Mutating a minibinder against a reverse transcriptase N-terminal domain

The target is a reverse transcriptase N-terminal domain-containing protein from Oscillatoriales, and the sequence used may be a single domain of it. Its site is largely helical, with an adjoining loop, and mixes hydrophobic and charged side chains. The binder is a 76-residue minibinder that meets it mainly through helix 1, with some help from helix 3. All structures and outcomes here are computed predictions, and none comes from an assay.

Target sequence: MNMPKSDSIENTEGWRSINWRQVEKYVFKLQKRIYAASRCGDIKRVRKLQQTLMRSWSNRVLAVRRVTQDKALN

Starting binder: QRLSPEDRERARRIALIFRIISSNDRFVQAKASGQPERARRARRAIRRYAERFLRSGRPPTPDETRFLERLRRSIA

Structure prediction before any mutation:
Amino acid sequence: MNMPKSDSIENTEGWRSINWRQVEKYVFKLQKRIYAASRCGDIKRVRKLQQTLMRSWSNRVLAVRRVTQDKALN
Amino acid sequence: QRLSPEDRERARRIALIFRIISSNDRFVQAKASGQPERARRARRAIRRYAERFLRSGRPPTPDETRFLERLRRSIA
């Protein structure tokens, strides 16, 4: 589901309610598609998928988790 | 279900890091598409959120410090 640009995780309920398995699954799927497109030499698709991944909310919250080491909440 | 003061401060710190990363994504995209005014606005936002992060709550951890240092260099 595409949501409006939102900073909803700044409230405590938003961050605690993140489904990390879904987030990780989504990012992993995109990474596999990038790899497959790369092996096929489809440079336009590689660039499009990389842009999609980098802009994704899922990738962003994973980056936040990594920086803050907030894994214990999971 | 109410968070302790400690958990509330942790949530605030997480939200600021989220805003920094979101602003950096905008900075990177603006640079990639040749939009210098958008890049400058994004850089200013990054710096403002980073200042708020450093001046509120407890001191940053080593991972947070390393993140902020790399970020500062990359947006210079």
């Amino acid at each position: 589901m595409n949501m409006p640009k939102s900073d909803s995780i700044e409230n405590t309920e938003g961050w605690r309610s993140i489904n990390w398995r879904q987030v990780e699954k989504y990012v992993f799927k995109l990474q596999k598609r990038i790899y497959a497109a790369s092996r096929c030499g489809d440079i336009k698709r590689v660039r499009k998928l990389q842009q999609t991944l980098m802009r994704s909310w899922s990738n962003r919250v994973l980056a936040v988790r990594r920086v803050t080491q907030d894994k214990a909440l999971n | 279900q109410r968070l302790s003061p400690e958990d509330r401060e942790r949530a605030r710190r997480i939200a600021l890091i989220f805003r920094i990363i979101s602003s950096n994504d905008r900075f990177v995209q603006a640079k990639a598409s040749g939009q210098p005014e958008r890049a400058r606005r994004a850089r200013r936002a990054i710096r403002r959120y980073a200042e708020r992060f450093l001046r509120s709550g407890r001191p940053p951890t080593p991972d947070e410090t390393r993140f902020l240092e790399r970020l500062r260099r990359s947006i210079a």

Each step mutates the binder and compares the result with the best design so far.

Step 1. I14F and I17N alter helix 1, where Ile14 rests against the target's Trp15 and Thr68, and Ile17 against its Val64, Val67 and Thr68. The pair is expected to reduce affinity sharply, and no reliable pose emerges. A polar asparagine may suit the valines poorly, though its effect cannot be separated from the phenylalanine's.

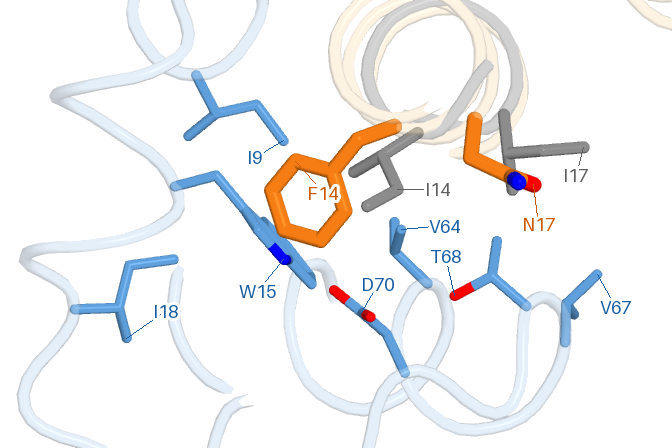
I14F and I17N overlaid on the earlier pose near target Trp15, Val64, Val67 and Thr68, with old side chains gray, new ones orange and target residues blue. Dashes in these pictures mark polar contacts in a single prediction; the discussion ignores those that don't recur across predictions.

Step 2. D25A and Q29Y lie farther along helix 1. Asp25 forms a salt bridge with target Arg60, while Gln29 grazes target Arg55. The variant badly underperforms in silico and cannot be placed with confidence. The lost charge or the bulky tyrosine could be responsible.

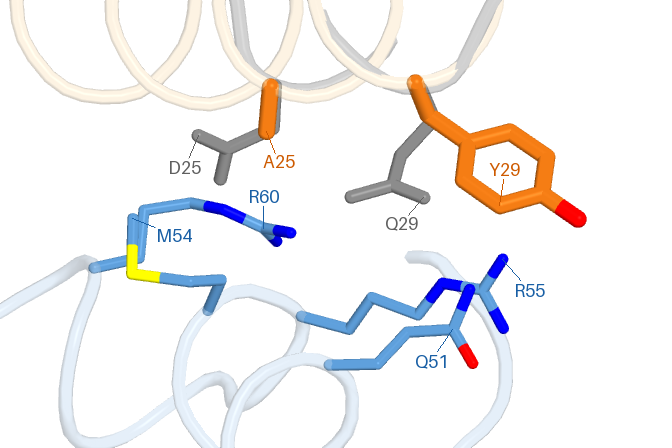
D25A and Q29Y overlaid on the earlier pose, near target Met54, Arg55 and Arg60.

Step 3. R10A trims a helix 1 arginine that only brushes target Gln69. It is predicted to diminish binding greatly, leaving the pose uncertain. So faint a contact does not explain the loss.

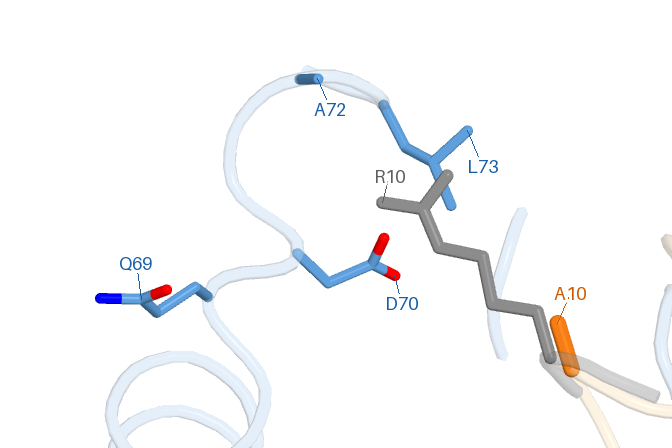
R10A overlaid on the earlier pose, near target Gln69 and Asp70.

Step 4. I17V shortens the side chain lying against target Val64, Val67 and Thr68, and Q29E puts an acid where the binder grazes target Arg55. Together they are expected to reduce affinity steeply. With no dependable pose, the cause is unclear.

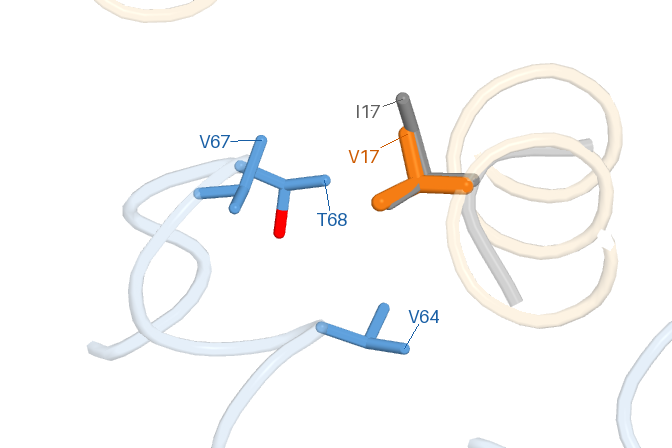
I17V overlaid on the earlier pose, beside target Val64, Val67 and Thr68.

Step 5. R10F and R19E replace two helix 1 arginines. Arg10 brushes target Gln69, while Arg19 touches target Asp7 and pairs with target Glu10. This variant underperforms by a wide margin in silico and finds no convincing pose. An acid at position 19 would plausibly repel those target acids, though losing Arg10 may be enough.

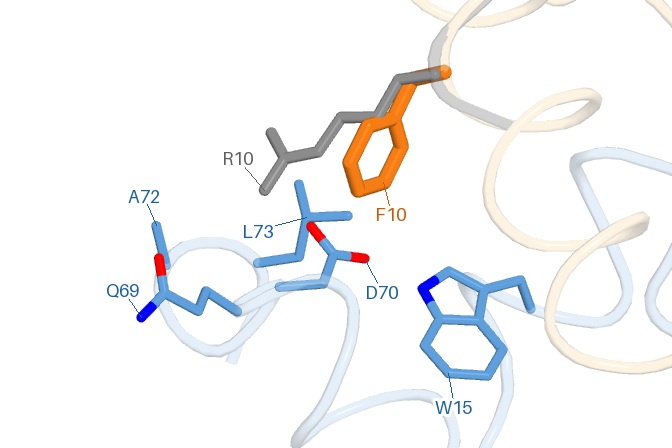
R10F overlaid on the earlier pose, near target Trp15, Gln69 and Asp70.

Step 6. L3S and D7E change the binder's N-terminal end. Leu3, in a loop, leans on target Thr12 and Arg16, while Asp7, in helix 1, has no steady partner. The pair is predicted to boost binding, and both mutations are carried forward. Glu7 forms a salt bridge with target Arg16 and Ser3 just skims target Thr12, while binder Ser22 loses its packing against target Arg60. Glutamate's extra reach probably helps, although neither mutation is tested alone.

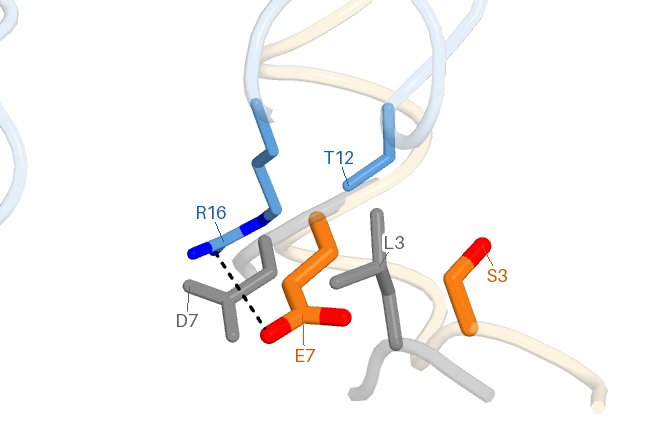
D7E and L3S beside target Thr12 and Arg16.

Step 7. Q1N shortens the binder's first residue, which lightly touches target Glu13. Predicted affinity is essentially unchanged, and the mutation is not kept. Asn1 makes the same glancing contact, suggesting that this loop end contributes little.

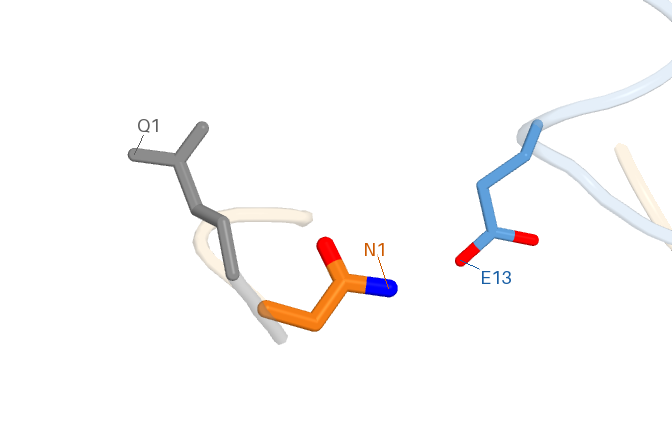
Q1N beside target Glu13.

Step 8. I17T and D25K alter helix 1. Ile17 sits against target Val64, Val67 and Thr68, and Asp25 now only grazes target Met54 and Arg55. Binding is predicted to diminish severely, with no trustworthy pose. Threonine brings a hydroxyl to a hydrophobic patch and lysine brings positive charge near target arginines, so either could be unfavorable.

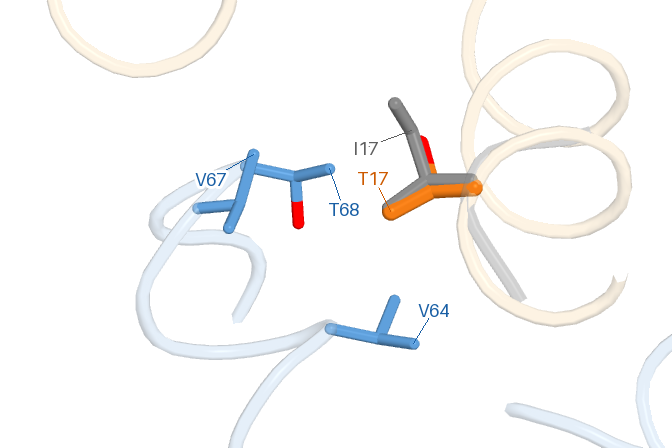
I17T overlaid on the earlier pose, beside target Val64, Val67 and Thr68.

Step 9. A15F and R19F add aromatic rings to helix 1, where Ala15 touches target Glu10 and Arg19 forms a salt bridge with it. The variant underperforms in silico. Phe15 contacts target Ile9 and Glu10, but Phe19 merely brushes target Met3. Binder Phe18 also loses target Val61, and binder Ser22 its hydrogen bond to target Arg60. The added packing apparently fails to repay these losses.

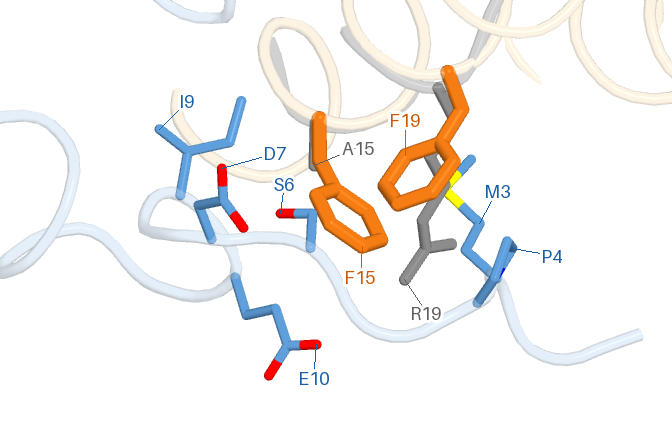
A15F and R19F near target Met3, Ile9 and Glu10.

Step 10. F18M replaces the helix 1 ring nestled among target Asp7, Ile9, Trp57, Val61 and Val64. This mutation alone is expected to reduce affinity drastically. Met18 reaches target Ile9, Arg60 and Val64 but misses Trp57 and Val61. Binder Ile17, Ser22 and Gln29 lose contacts too, suggesting that the rigid ring seats the helix in a way flexible methionine cannot.

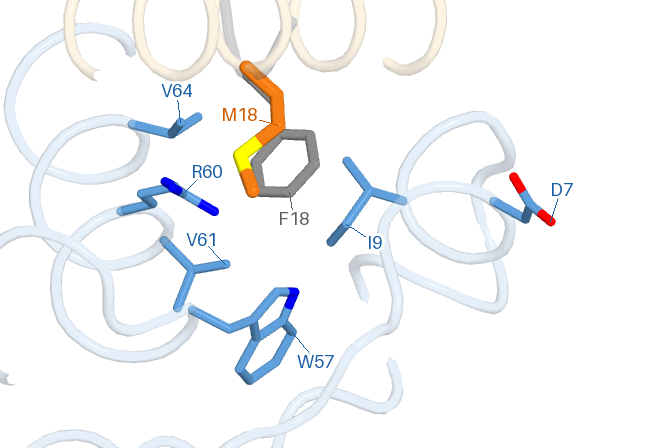
F18M among target Ile9, Trp57, Arg60, Val61 and Val64.

Step 11. R19L removes the salt bridge to target Glu10, and E64N shortens a helix 3 residue that lies against target Val67. The pair is predicted to diminish binding greatly, and no credible pose appears. Losing either the charge pairing or the glutamate's reach could account for this.

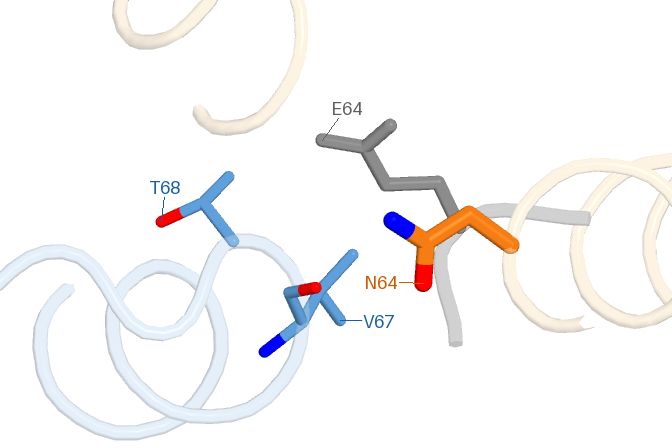
E64N overlaid on the earlier pose, near target Val67 and Thr68.

Step 12. R10N replaces an arginine that, in the best design so far, forms a salt bridge with target Asp70 while lying near the like-charged target Arg16. The variant heavily underperforms in silico. Asn10 holds no steady contact and the binder shifts position, so the bridge probably matters more than any nearby repulsion.

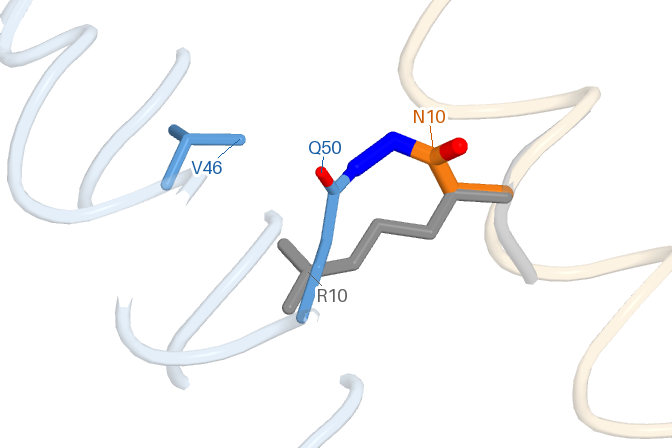
R10N, with the old binder overlaid on the new pose, near target Val46 and Gln50.

Step 13. E64S puts a small side chain where Glu64 of helix 3 meets target Val67. A large reduction in affinity is expected, and the pose becomes unreliable. Glutamate may supply useful reach or support the binder's own helix, but this contact alone does not explain so large an effect.

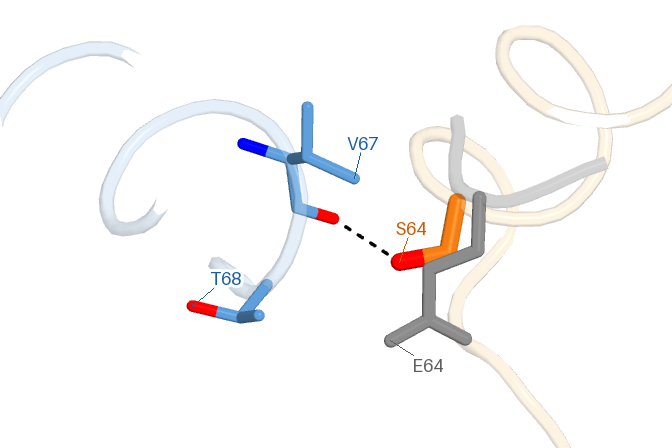
E64S near target Val67 and Thr68.

Step 14. S22M and E64I make two positions hydrophobic. Ser22, in helix 1, hydrogen-bonds to target Arg60, and Glu64 lies against target Val67. Together they are predicted to diminish binding substantially. Met22 rests against Arg60 without the hydrogen bond, and Ile64 still touches Val67. Nonpolar contact seems a poor substitute at one or both positions.

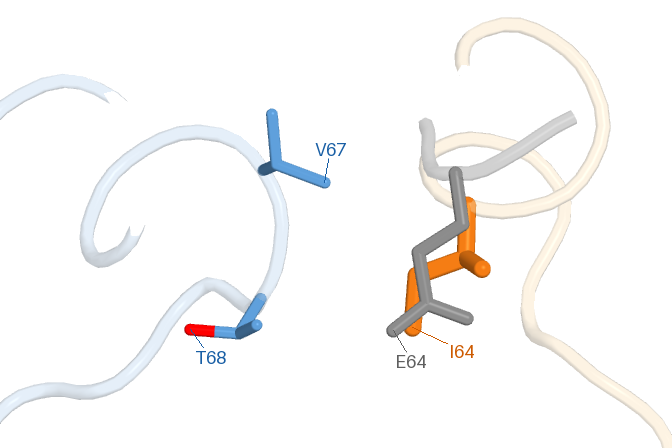
E64I beside target Val67 and Thr68.

Step 15. I21V and F67L shrink two hydrophobic residues. Ile21, in helix 1, contacts target Arg60, Ala63 and Val64, while Phe67, in helix 3, covers target Val67. The variant underperforms severely in silico, with no well-defined pose. The smaller side chains may leave gaps against the target helix.

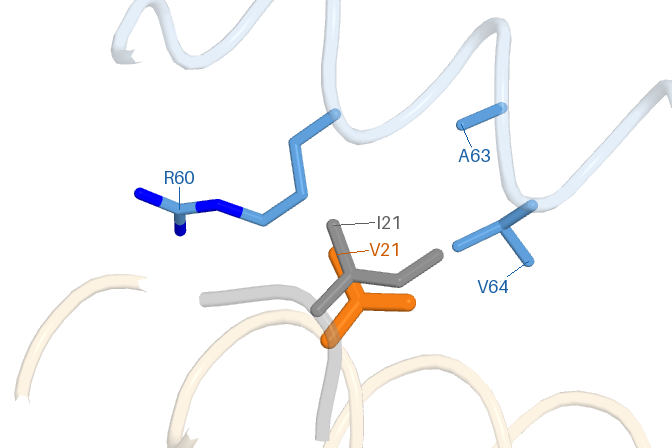
I21V beside target Arg60, Ala63 and Val64.

Step 16. R10Y replaces the arginine paired with target Asp70, and T61G strips a loop side chain that grazes target Val67. Affinity is expected to fall sharply. Tyr10 packs against and hydrogen-bonds to target Trp15, and Gly61 brushes target Asp70. Binder Ile14 and Glu64 gain contacts, while Phe18 and Gln29 lose some. The new contacts probably cannot replace the salt bridge, though glycine's flexibility may also cost something.

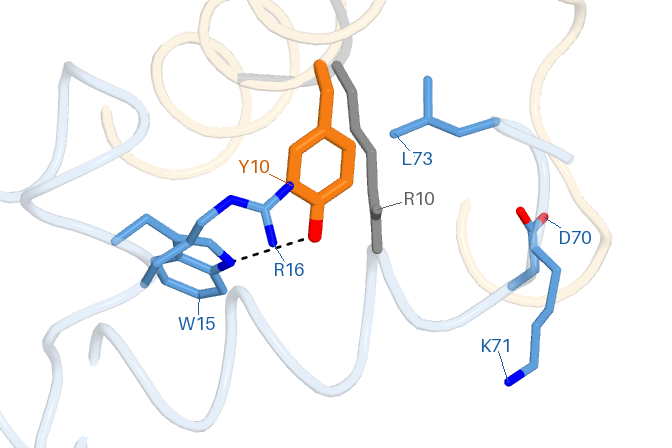
R10Y near target Trp15, Arg16 and Asp70.

Step 17. D25A and D63N remove two negative charges. Asp25 grazes target Met54 and Arg55, while Asp63, in helix 3, hydrogen-bonds to target Gln69. The variant outperforms the best design so far in silico, and both mutations are kept. Ala25 settles against target Met54, and Asn63 lightly touches target Arg66, Val67 and Gln69. Alanine plausibly suits methionine better than an acid does, but the credit cannot be divided. D25A fared differently in step 2, where it came with Q29Y and Asp25 still paired with target Arg60.

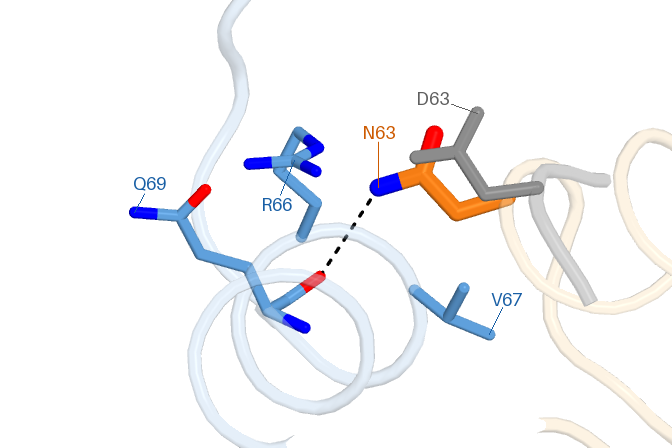
D63N beside target Arg66, Val67 and Gln69.

Step 18. Q1L changes the loop residue now resting on target Glu13, and I17V shortens the side chain against target Val64, Val67 and Thr68. The variant performs about equally in silico, so neither mutation is kept. Leu1 has no steady contact, Val17 retains the isoleucine's partners, and binder Ile14 gains target Thr68. Valine appears tolerable here, which points to Q29E or the earlier background as the trouble in step 4.

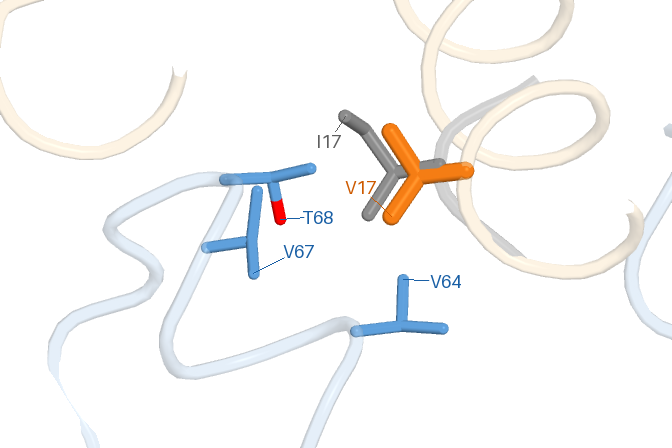
I17V beside target Val64, Val67 and Thr68.

Step 19. I14W enlarges a helix 1 residue whose steady partner is now target Trp15. It is expected to enhance affinity and is kept. Trp14 contacts target Trp15, Val64, Asp70, Ala72 and Leu73, and hydrogen-bonds to Asp70. Binder Phe18 also gains target Trp15, and binder Glu64 gains target Thr68. The indole likely fills space between the target's helices and loop while offering a hydrogen-bond donor that isoleucine lacks.

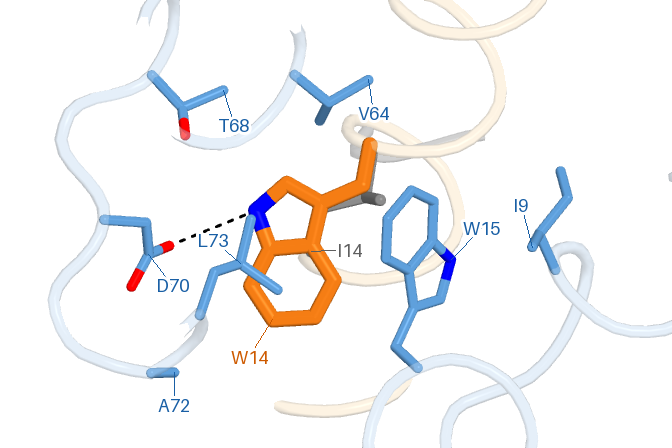
I14W among target Trp15, Val64, Asp70, Ala72 and Leu73.

The best design overall carries L3S, D7E, I14W, D25A and D63N. It far outperforms the starting binder in silico, and its interface is predicted with confidence.

Final binder: QRSSPEERERARRWALIFRIISSNARFVQAKASGQPERARRARRAIRRYAERFLRSGRPPTPNETRFLERLRRSIA

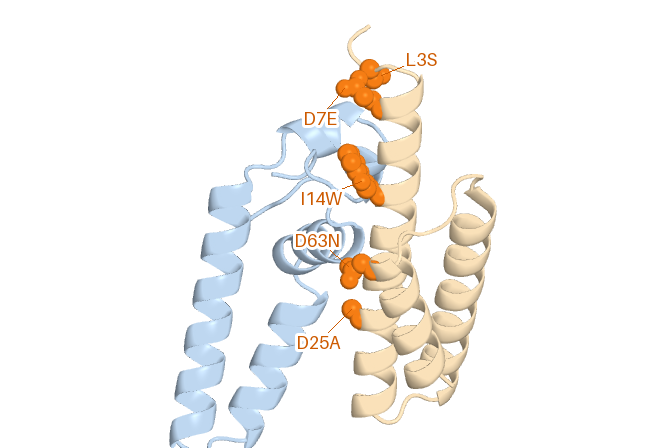
The final complex, with the target pale blue, the binder pale orange and side chains that differ from the start as orange spheres.

The predictions favor a hydrophobic face on binder helix 1 built around two aromatics: Trp14 between target Trp15 and the Asp70 loop, and Phe18 among target Ile9, Trp15, Trp57, Val61 and Val64. Beside them, they favor isoleucine or valine at position 17 and retaining Ile21, both against target Val64, with a small nonpolar Ala25 against target Met54.

Around this core, the favored design matches the target's polar groups. Binder Glu7 pairs with target Arg16, Arg10 with target Asp70, and Arg19 with target Glu10, while Ser22 hydrogen-bonds to target Arg60. On helix 3, Glu64 and Phe67 cover target Val67, and Asn63 hydrogen-bonds to the target backbone at Arg66 and Val67.

The clearest changes to avoid are replacing binder Arg10, swapping Phe18 for methionine and cutting Glu64 down to serine, each unfavorable on its own. With less certainty, since these changes come only in pairs, the predictions also discourage polar residues at position 17, smaller ones at 21 and 67, and the loss of Arg19 or Ser22.